The starting design is a nanobody modelled against the head-to-tail stopper from Nocardia, with all three CDRs lying on a largely hydrophobic patch of strands and neighbouring loops. Each binding verdict here, like each structure, comes from computation rather than experiment.

Target: MGIFPTPYTVQTRRFRQGPEKDPRGSLVKKWDAPAVQPVIAIGPKERFTEPAVSGYDRVVIRREIFVPPEFIAGPWDKLIIPAHRNEPELEYEVQGYPEDYNDGPWAFQPGLVVRVTRAEG

Starting nanobody, numbered sequentially along the chain: EVQLLESGGGLVQPGGSLRLSCAASGRTDSILLMAWFRQAPGKERELVSEIAYDGSTNYADSVKGRFTISRDNSKNTLYLQMNSLKPEDTAVYYCNARVPGEGFVRQYWGQGTLVTVSS

Modelled complex:
Amino acid sequence: MGIFPTPYTVQTRRFRQGPEKDPRGSLVKKWDAPAVQPVIAIGPKERFTEPAVSGYDRVVIRREIFVPPEFIAGPWDKLIIPAHRNEPELEYEVQGYPEDYNDGPWAFQPGLVVRVTRAEG
Amino acid sequence: EVQLLESGGGLVQPGGSLRLSCAASGRTDSILLMAWFRQAPGKERELVSEIAYDGSTNYADSVKGRFTISRDNSKNTLYLQMNSLKPEDTAVYYCNARVPGEGFVRQYWGQGTLVTVSS
């Protein structure tokens, strides 16, 4: 792919689960060590308010990461956006399936756009 | 900067078809992603479909199998073929383009085209 350069980088941590179980019988969840991957562009923060089980709304930050075809990320991976301007380095969760975002019926996941979220209290 | 102009909206009966067009002008060689959004009266704007720079496409579940997004790069025009239209598809449809900026992504929006599905 020669159309877009990749002048920015992020770090990703692959999500792993099982087959190991903890002492309570639940599958163990793990994330690999961070690996650097180049990206085309990092989109701005978009804030959403989502209903919480407690009845109070919560704020979720979403960003869109535009990636080259060789970029590797999957559902529930962590994605670390480095510090920039007035923003600290922050870790986000890569969106897997849309049930966490949709109160409605859509499931949208384009291949070269990686969408990530982070809850803010 | 990018300018977007939608066309092709109108009144159509349930089960009918329409094709929306979005003509892009300006710095169109920098577009990473083009998309169609829609907004029905009293509702939030929602994503309908998008097409990335490599041609890959995605659709909202509510329109899968009925709508087809495509792009003609020689004309810098985005299309949305809408078949089997339902009253629930009634909305103003907006074209959107995402373009890289200095350290961020900029969005550009068209003015919208109205689609009314009514018997």

In CDR1, Leu32 and Leu33 cover the target's Phe66, while CDR2's Tyr53 rests on target Met1, Phe4, Ile40 and Leu112. Binder Glu50 and Arg98 form salt bridges with target Arg115 and Glu64, respectively. Every replacement is in the nanobody, and each variant is compared with the parent sequence, meaning the best design so far.

The first variant combines A52F in CDR2 with G101E in CDR3. Ala52 only brushes target Leu112, and Gly101 grazes target Tyr8. The variant's predicted affinity comes out ahead, and both replacements are kept. Phe52 lies against target Phe66 and Val113, plausibly filling hydrophobic space that alanine cannot, while Glu101 finds no steady partner. The pose also shifts: binder Gly103 gains a backbone hydrogen bond to target Ile42 and binder Phe104 meets target Tyr8, though Tyr53 loses some contacts. The credit therefore cannot go to Phe52 alone.

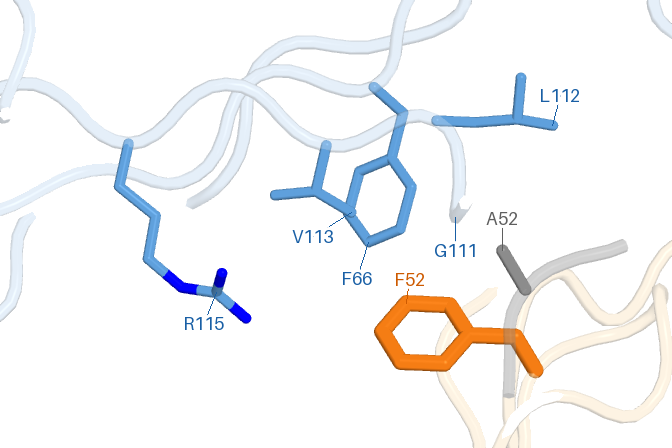
A52F near target Phe66, Leu112 and Val113, with the old side chain gray, the new one orange and target residues blue. The close-ups each come from a single predicted structure, whose polar contacts are dashed; a bond that most other predictions lack is treated as absent in the text.

S30G and F104Y alter a serine that skims target Phe4 and a ring nestled against target Tyr8, Ile42 and His84. This is likely a far poorer binder than the parent sequence. The model cannot place it reliably, so there are no contacts to interpret. Burying a hydroxyl or loosening CDR1 with glycine could each be costly.

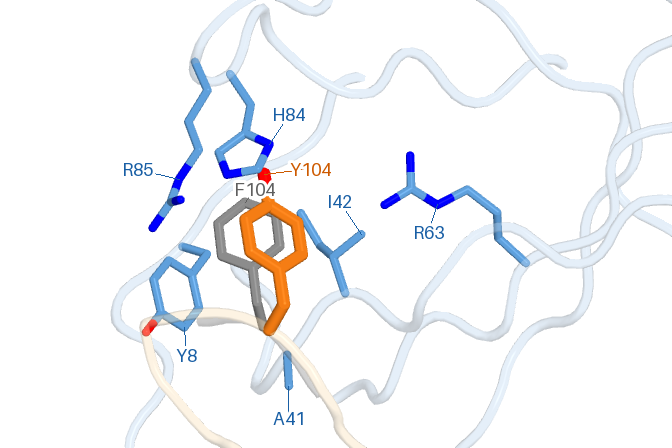
F104Y beside target Tyr8, Ile42 and His84.

R98K and P100A both fall in CDR3, where Arg98 pairs with target Glu64 and Pro100 sits on target Phe4 and Ile40. Predicted binding is higher, and the pair joins the parent sequence. Lysine preserves the salt bridge, Ala100 only lightly meets target Ile40 and Ala41, and the pose moves again. Removing proline may let the loop settle better, but the contacts do not explain the gain.

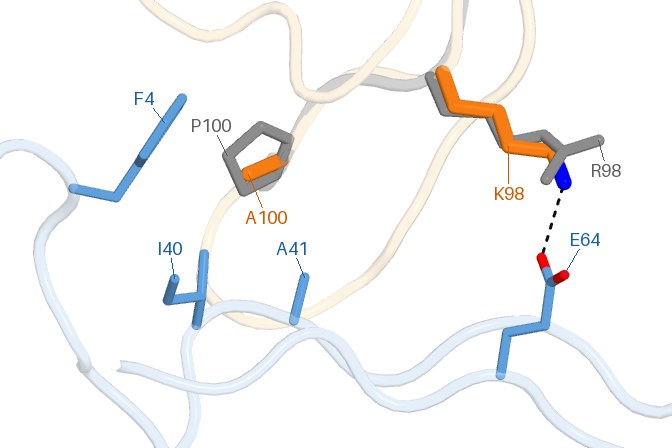
P100A and R98K with target Phe4, Ile40, Ala41 and Glu64.

N58S shortens an asparagine resting on target Trp106, and A100Y enlarges the alanine beside target Ile40 and Ala41. In predicted binding, the advantage goes to the parent sequence by a wide margin. No dependable pose emerges. Tyrosine may be too large for a site that accepts proline and alanine, although the change at 58 could also contribute.

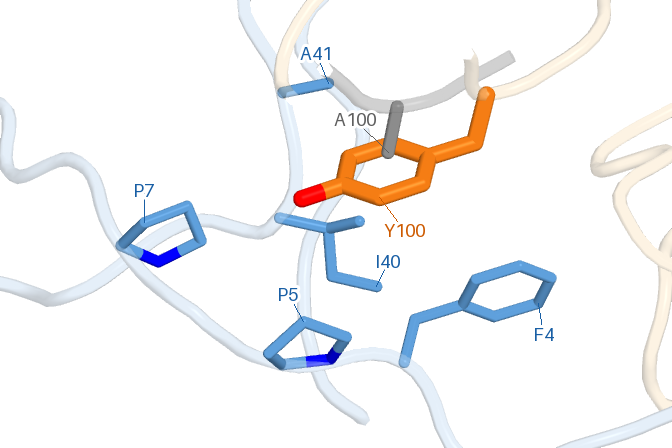
A100Y near target Phe4, Ile40 and Ala41.

S30K and L32F change CDR1, where Ser30 grazes target Phe4 and Leu32 contacts both Phe4 and Phe66. When they are introduced, the modelled complex is much weaker, and its arrangement is uncertain. A rigid ring may not fit where leucine lies between two target aromatics, but the long, charged lysine is another suspect.

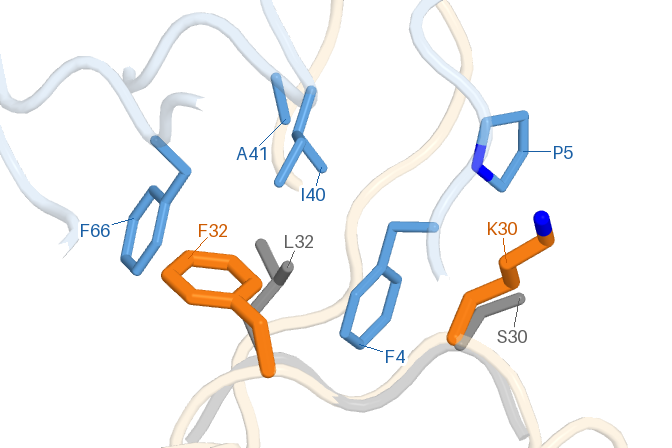
L32F and S30K laid onto the parent's pose, near target Phe4, Ile40 and Phe66.

I31V trims a residue in slight contact with target Phe4, and G103D adds a side chain to the glycine whose backbone bonds to target Ile42. Together they are predicted to be severely detrimental to binding. The variant has no trustworthy placement. Aspartate seems the likelier problem, since it would bring charge and bulk to a close backbone pairing.

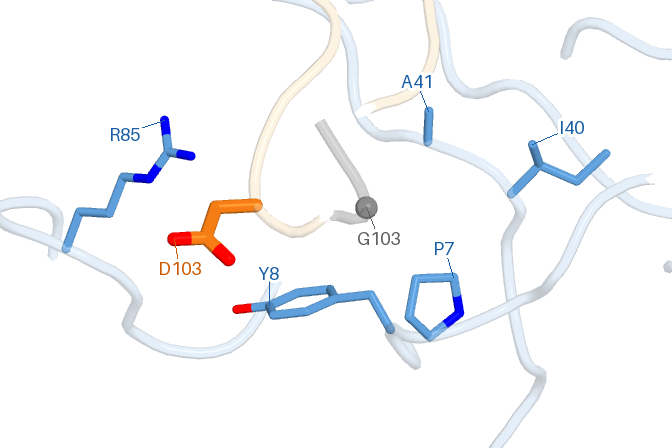
G103D laid onto the parent's pose, near target Pro7, Tyr8 and Ile40.

K98N and G103A involve the salt bridge to target Glu64 and that same backbone pairing. The variant's computed affinity falls behind the parent's. Ala103 keeps the hydrogen bond and adds contact with target Pro7 and Tyr8, but Asn98 loses the salt bridge and merely brushes target Phe66. Losing the charge pair is a reasonable explanation, though alanine may carry its own cost.

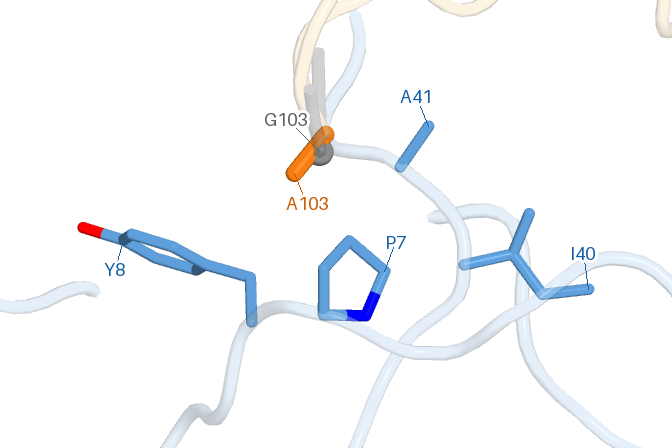
G103A with target Pro7, Tyr8, Ile40 and Ala41.

S56D and E102F act at the margins: Ser56 has no lasting target contact, and Glu102 just reaches target Pro7. The result is likely a poorer binder. Asp56 still finds no partner and Phe102 gets no better hold on the proline, so the contacts leave the drop unexplained.

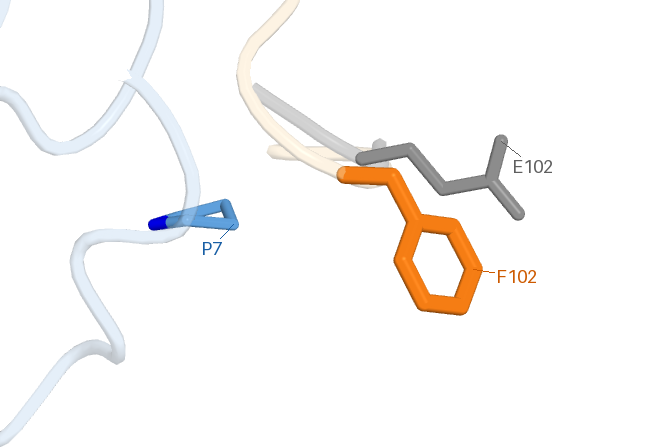
E102F next to target Pro7.

F52W and V105I enlarge two central residues. Phe52 covers target Phe66 and Val113, while Val105 lies along target Ala41 to Gly43 and Phe66, with a backbone bond to Ile42. Predicted binding is much lower. Trp52 keeps Phe66 but trades Val113 for target Gln109 and Pro110. Ile105 retains the backbone bond while losing its packing against Ile42, and binder Leu33, Tyr53 and Phe104 each shed a contact. Extra bulk at either site may be prying apart a snug interface.

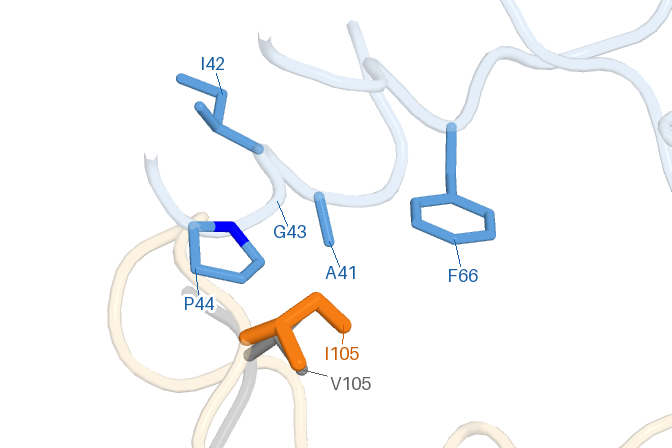
V105I against target Ala41, Ile42, Gly43 and Phe66.

S30V and L32I return to the serine by target Phe4 and the leucine on target Phe4 and Phe66. The predicted advantage stays with the parent sequence. Both new residues touch the same partners as before, so the cause is unclear. Branching nearer the backbone at 32 might subtly worsen the fit.

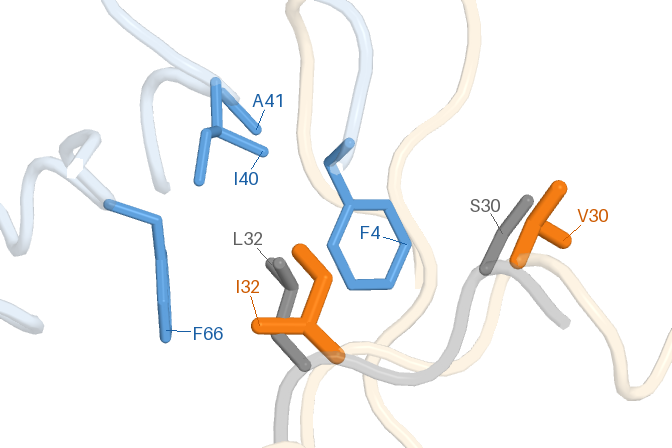
L32I and S30V near target Phe4, Ile40 and Phe66.

L33A and Y53I shrink a leucine on target Phe66 and a tyrosine on target Phe4 and Leu112. With both in place, the modelled complex is tighter, and this becomes the parent sequence. Ala33 makes no steady contact, while Ile53 settles on target Met1 and Phe4. Binder Leu32 regains target Ile40 and Val105 reaches target Pro44, suggesting that smaller side chains let their neighbours seat more fully. The gain comes despite binder Glu50 now lying near the like-charged target Glu64.

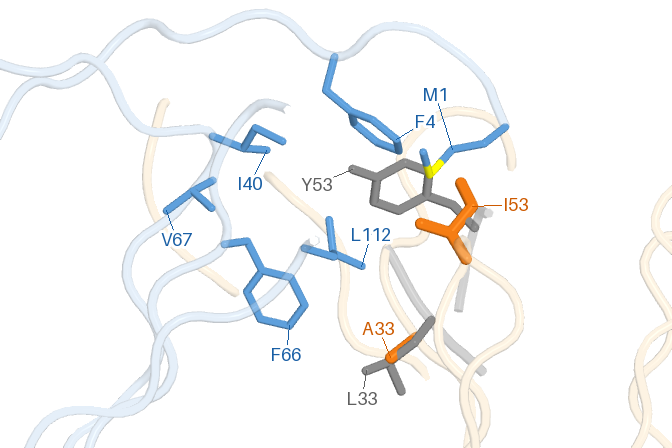
Y53I and L33A among target Met1, Phe4, Phe66 and Leu112.

I31V and G103A are now paired, altering the light touch on target Phe4 and the glycine bonded to target Ile42. They are predicted to be detrimental to binding. Val31 still grazes Phe4, and Ala103 keeps the bond and contacts target Tyr8, but binder Leu32 loses Ile40. Even a methyl at 103 may displace the nanobody a little, although the valine's effect is not separated out.

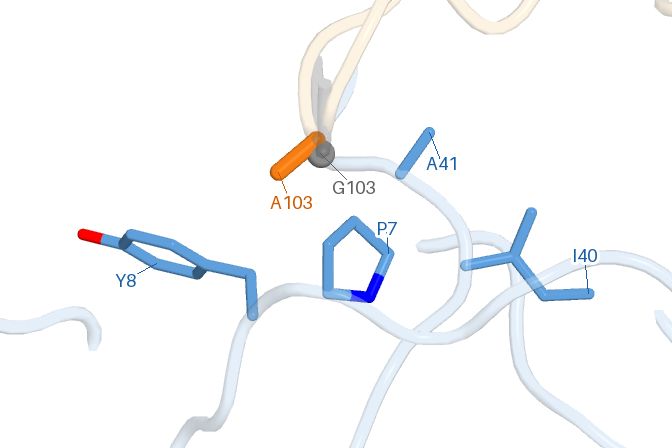
G103A beside target Pro7, Tyr8 and Ile40.

D54F and E102D replace an aspartate lying on target Met1 and Leu112 and the glutamate at the edge of target Pro7. Predicted affinity comes out behind. Asp102 changes little at the interface, but Phe54 turns toward target Tyr101, Pro110 and Gly111. Meanwhile binder Leu32, Phe52 and Ile53 lose target Ile40, Leu112 and Met1, respectively. The ring appears to win peripheral contacts at the expense of central ones.

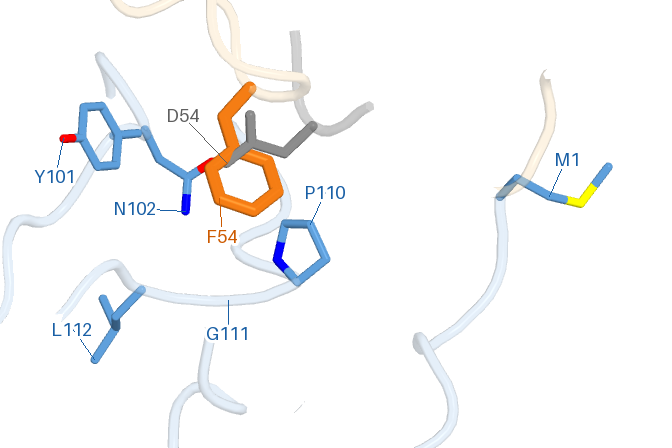
D54F with target Met1, Tyr101, Pro110, Gly111 and Leu112.

S30T and F104W modify the serine near target Phe4 and the ring on target Tyr8, Ile42 and His84. The variant is likely on par with the parent sequence, which stays unchanged. Thr30 remains marginal, and Trp104 keeps the same partners while adding a hydrogen bond to His84. This site evidently has room for a larger aromatic, but the extra bond brings no clear net benefit.

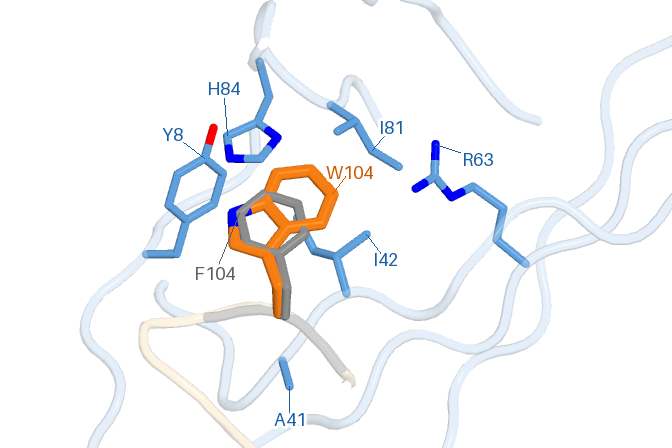
F104W near target Tyr8, Ile42 and His84.

A100W and V105H put rings in place of the alanine by target Ile40 and Ala41 and the valine spanning target Ala41 to Pro44 and Phe66. Computed binding is far lower, with no convincing bound arrangement. Tryptophan may crowd position 100, as suspected for tyrosine, and histidine is probably too large and polar for valine's close fit.

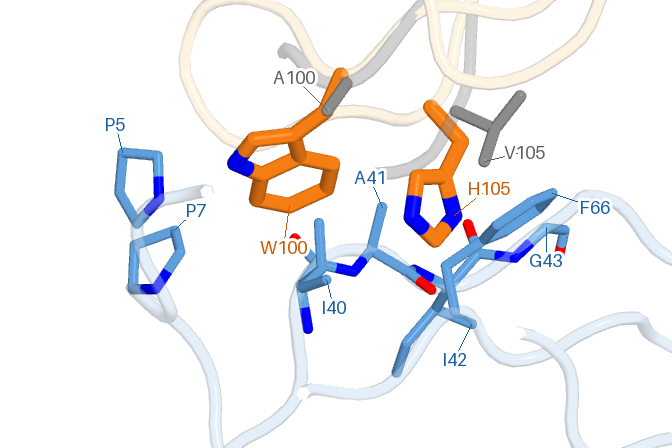
V105H and A100W laid onto the parent's pose, near target Ile40, Ala41, Ile42 and Phe66.

D54Y accompanies F104W, changing the aspartate on target Met1 and Leu112 and the ring on target Tyr8, Ile42 and His84. The parent sequence has the predicted advantage. Trp104 holds its partners, without the hydrogen bond this time. Tyr54 keeps Met1 and bonds to the backbone of target Gly2 but leaves Leu112, and binder Leu32 and Ile53 again lose Ile40 and Met1. Since Trp104 is tolerated alongside Thr30, and Phe54 shows similar losses, the aromatic at 54 is the likelier cause.

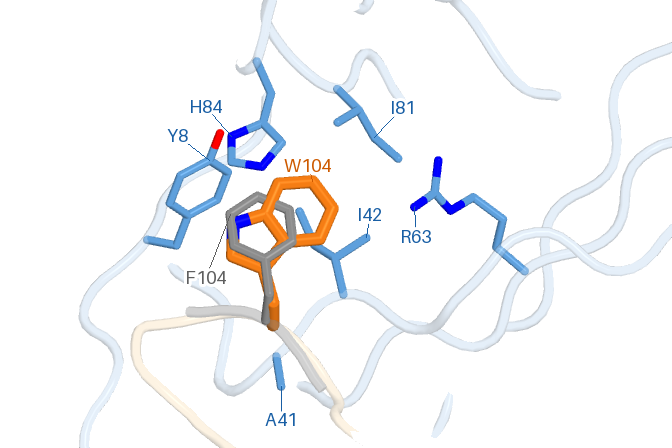
F104W with target Tyr8, Ala41, Ile42 and His84.

The best design overall carries L33A, A52F, Y53I, R98K, P100A and G101E. It is predicted to bind far better than the start, with a confidently modelled interface.

Final nanobody: EVQLLESGGGLVQPGGSLRLSCAASGRTDSILAMAWFRQAPGKERELVSEIFIDGSTNYADSVKGRFTISRDNSKNTLYLQMNSLKPEDTAVYYCNAKVAEEGFVRQYWGQGTLVTVSS

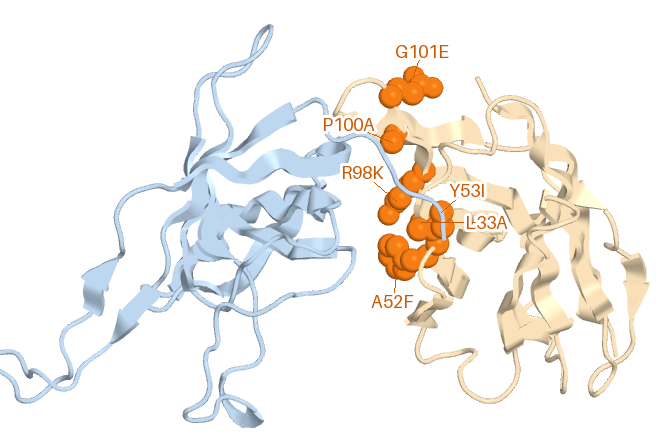
The final complex, with the target pale blue, the nanobody pale orange and side chains that differ from the start as orange spheres.

For this target, the predictions favor close hydrophobic coverage without excess bulk. On the binder, that means leucine at 32 against target Phe4, Ile40 and Phe66, phenylalanine at 52 over Phe66, Leu112 and Val113, and isoleucine at 53 on Met1 and Phe4, paired with alanine at 33. In CDR3, they favor a positive charge at 98 for target Glu64, Gly103 and Val105 making backbone bonds to target Ile42, and phenylalanine or tryptophan at 104 against target Tyr8 and His84.

The predictions argue against aromatics at binder positions 54 and 100, any side chain at 103, and enlarging 32, 52 or 105. Because the replacements all come in pairs, these individual preferences remain inferences, best supported where different variants agree.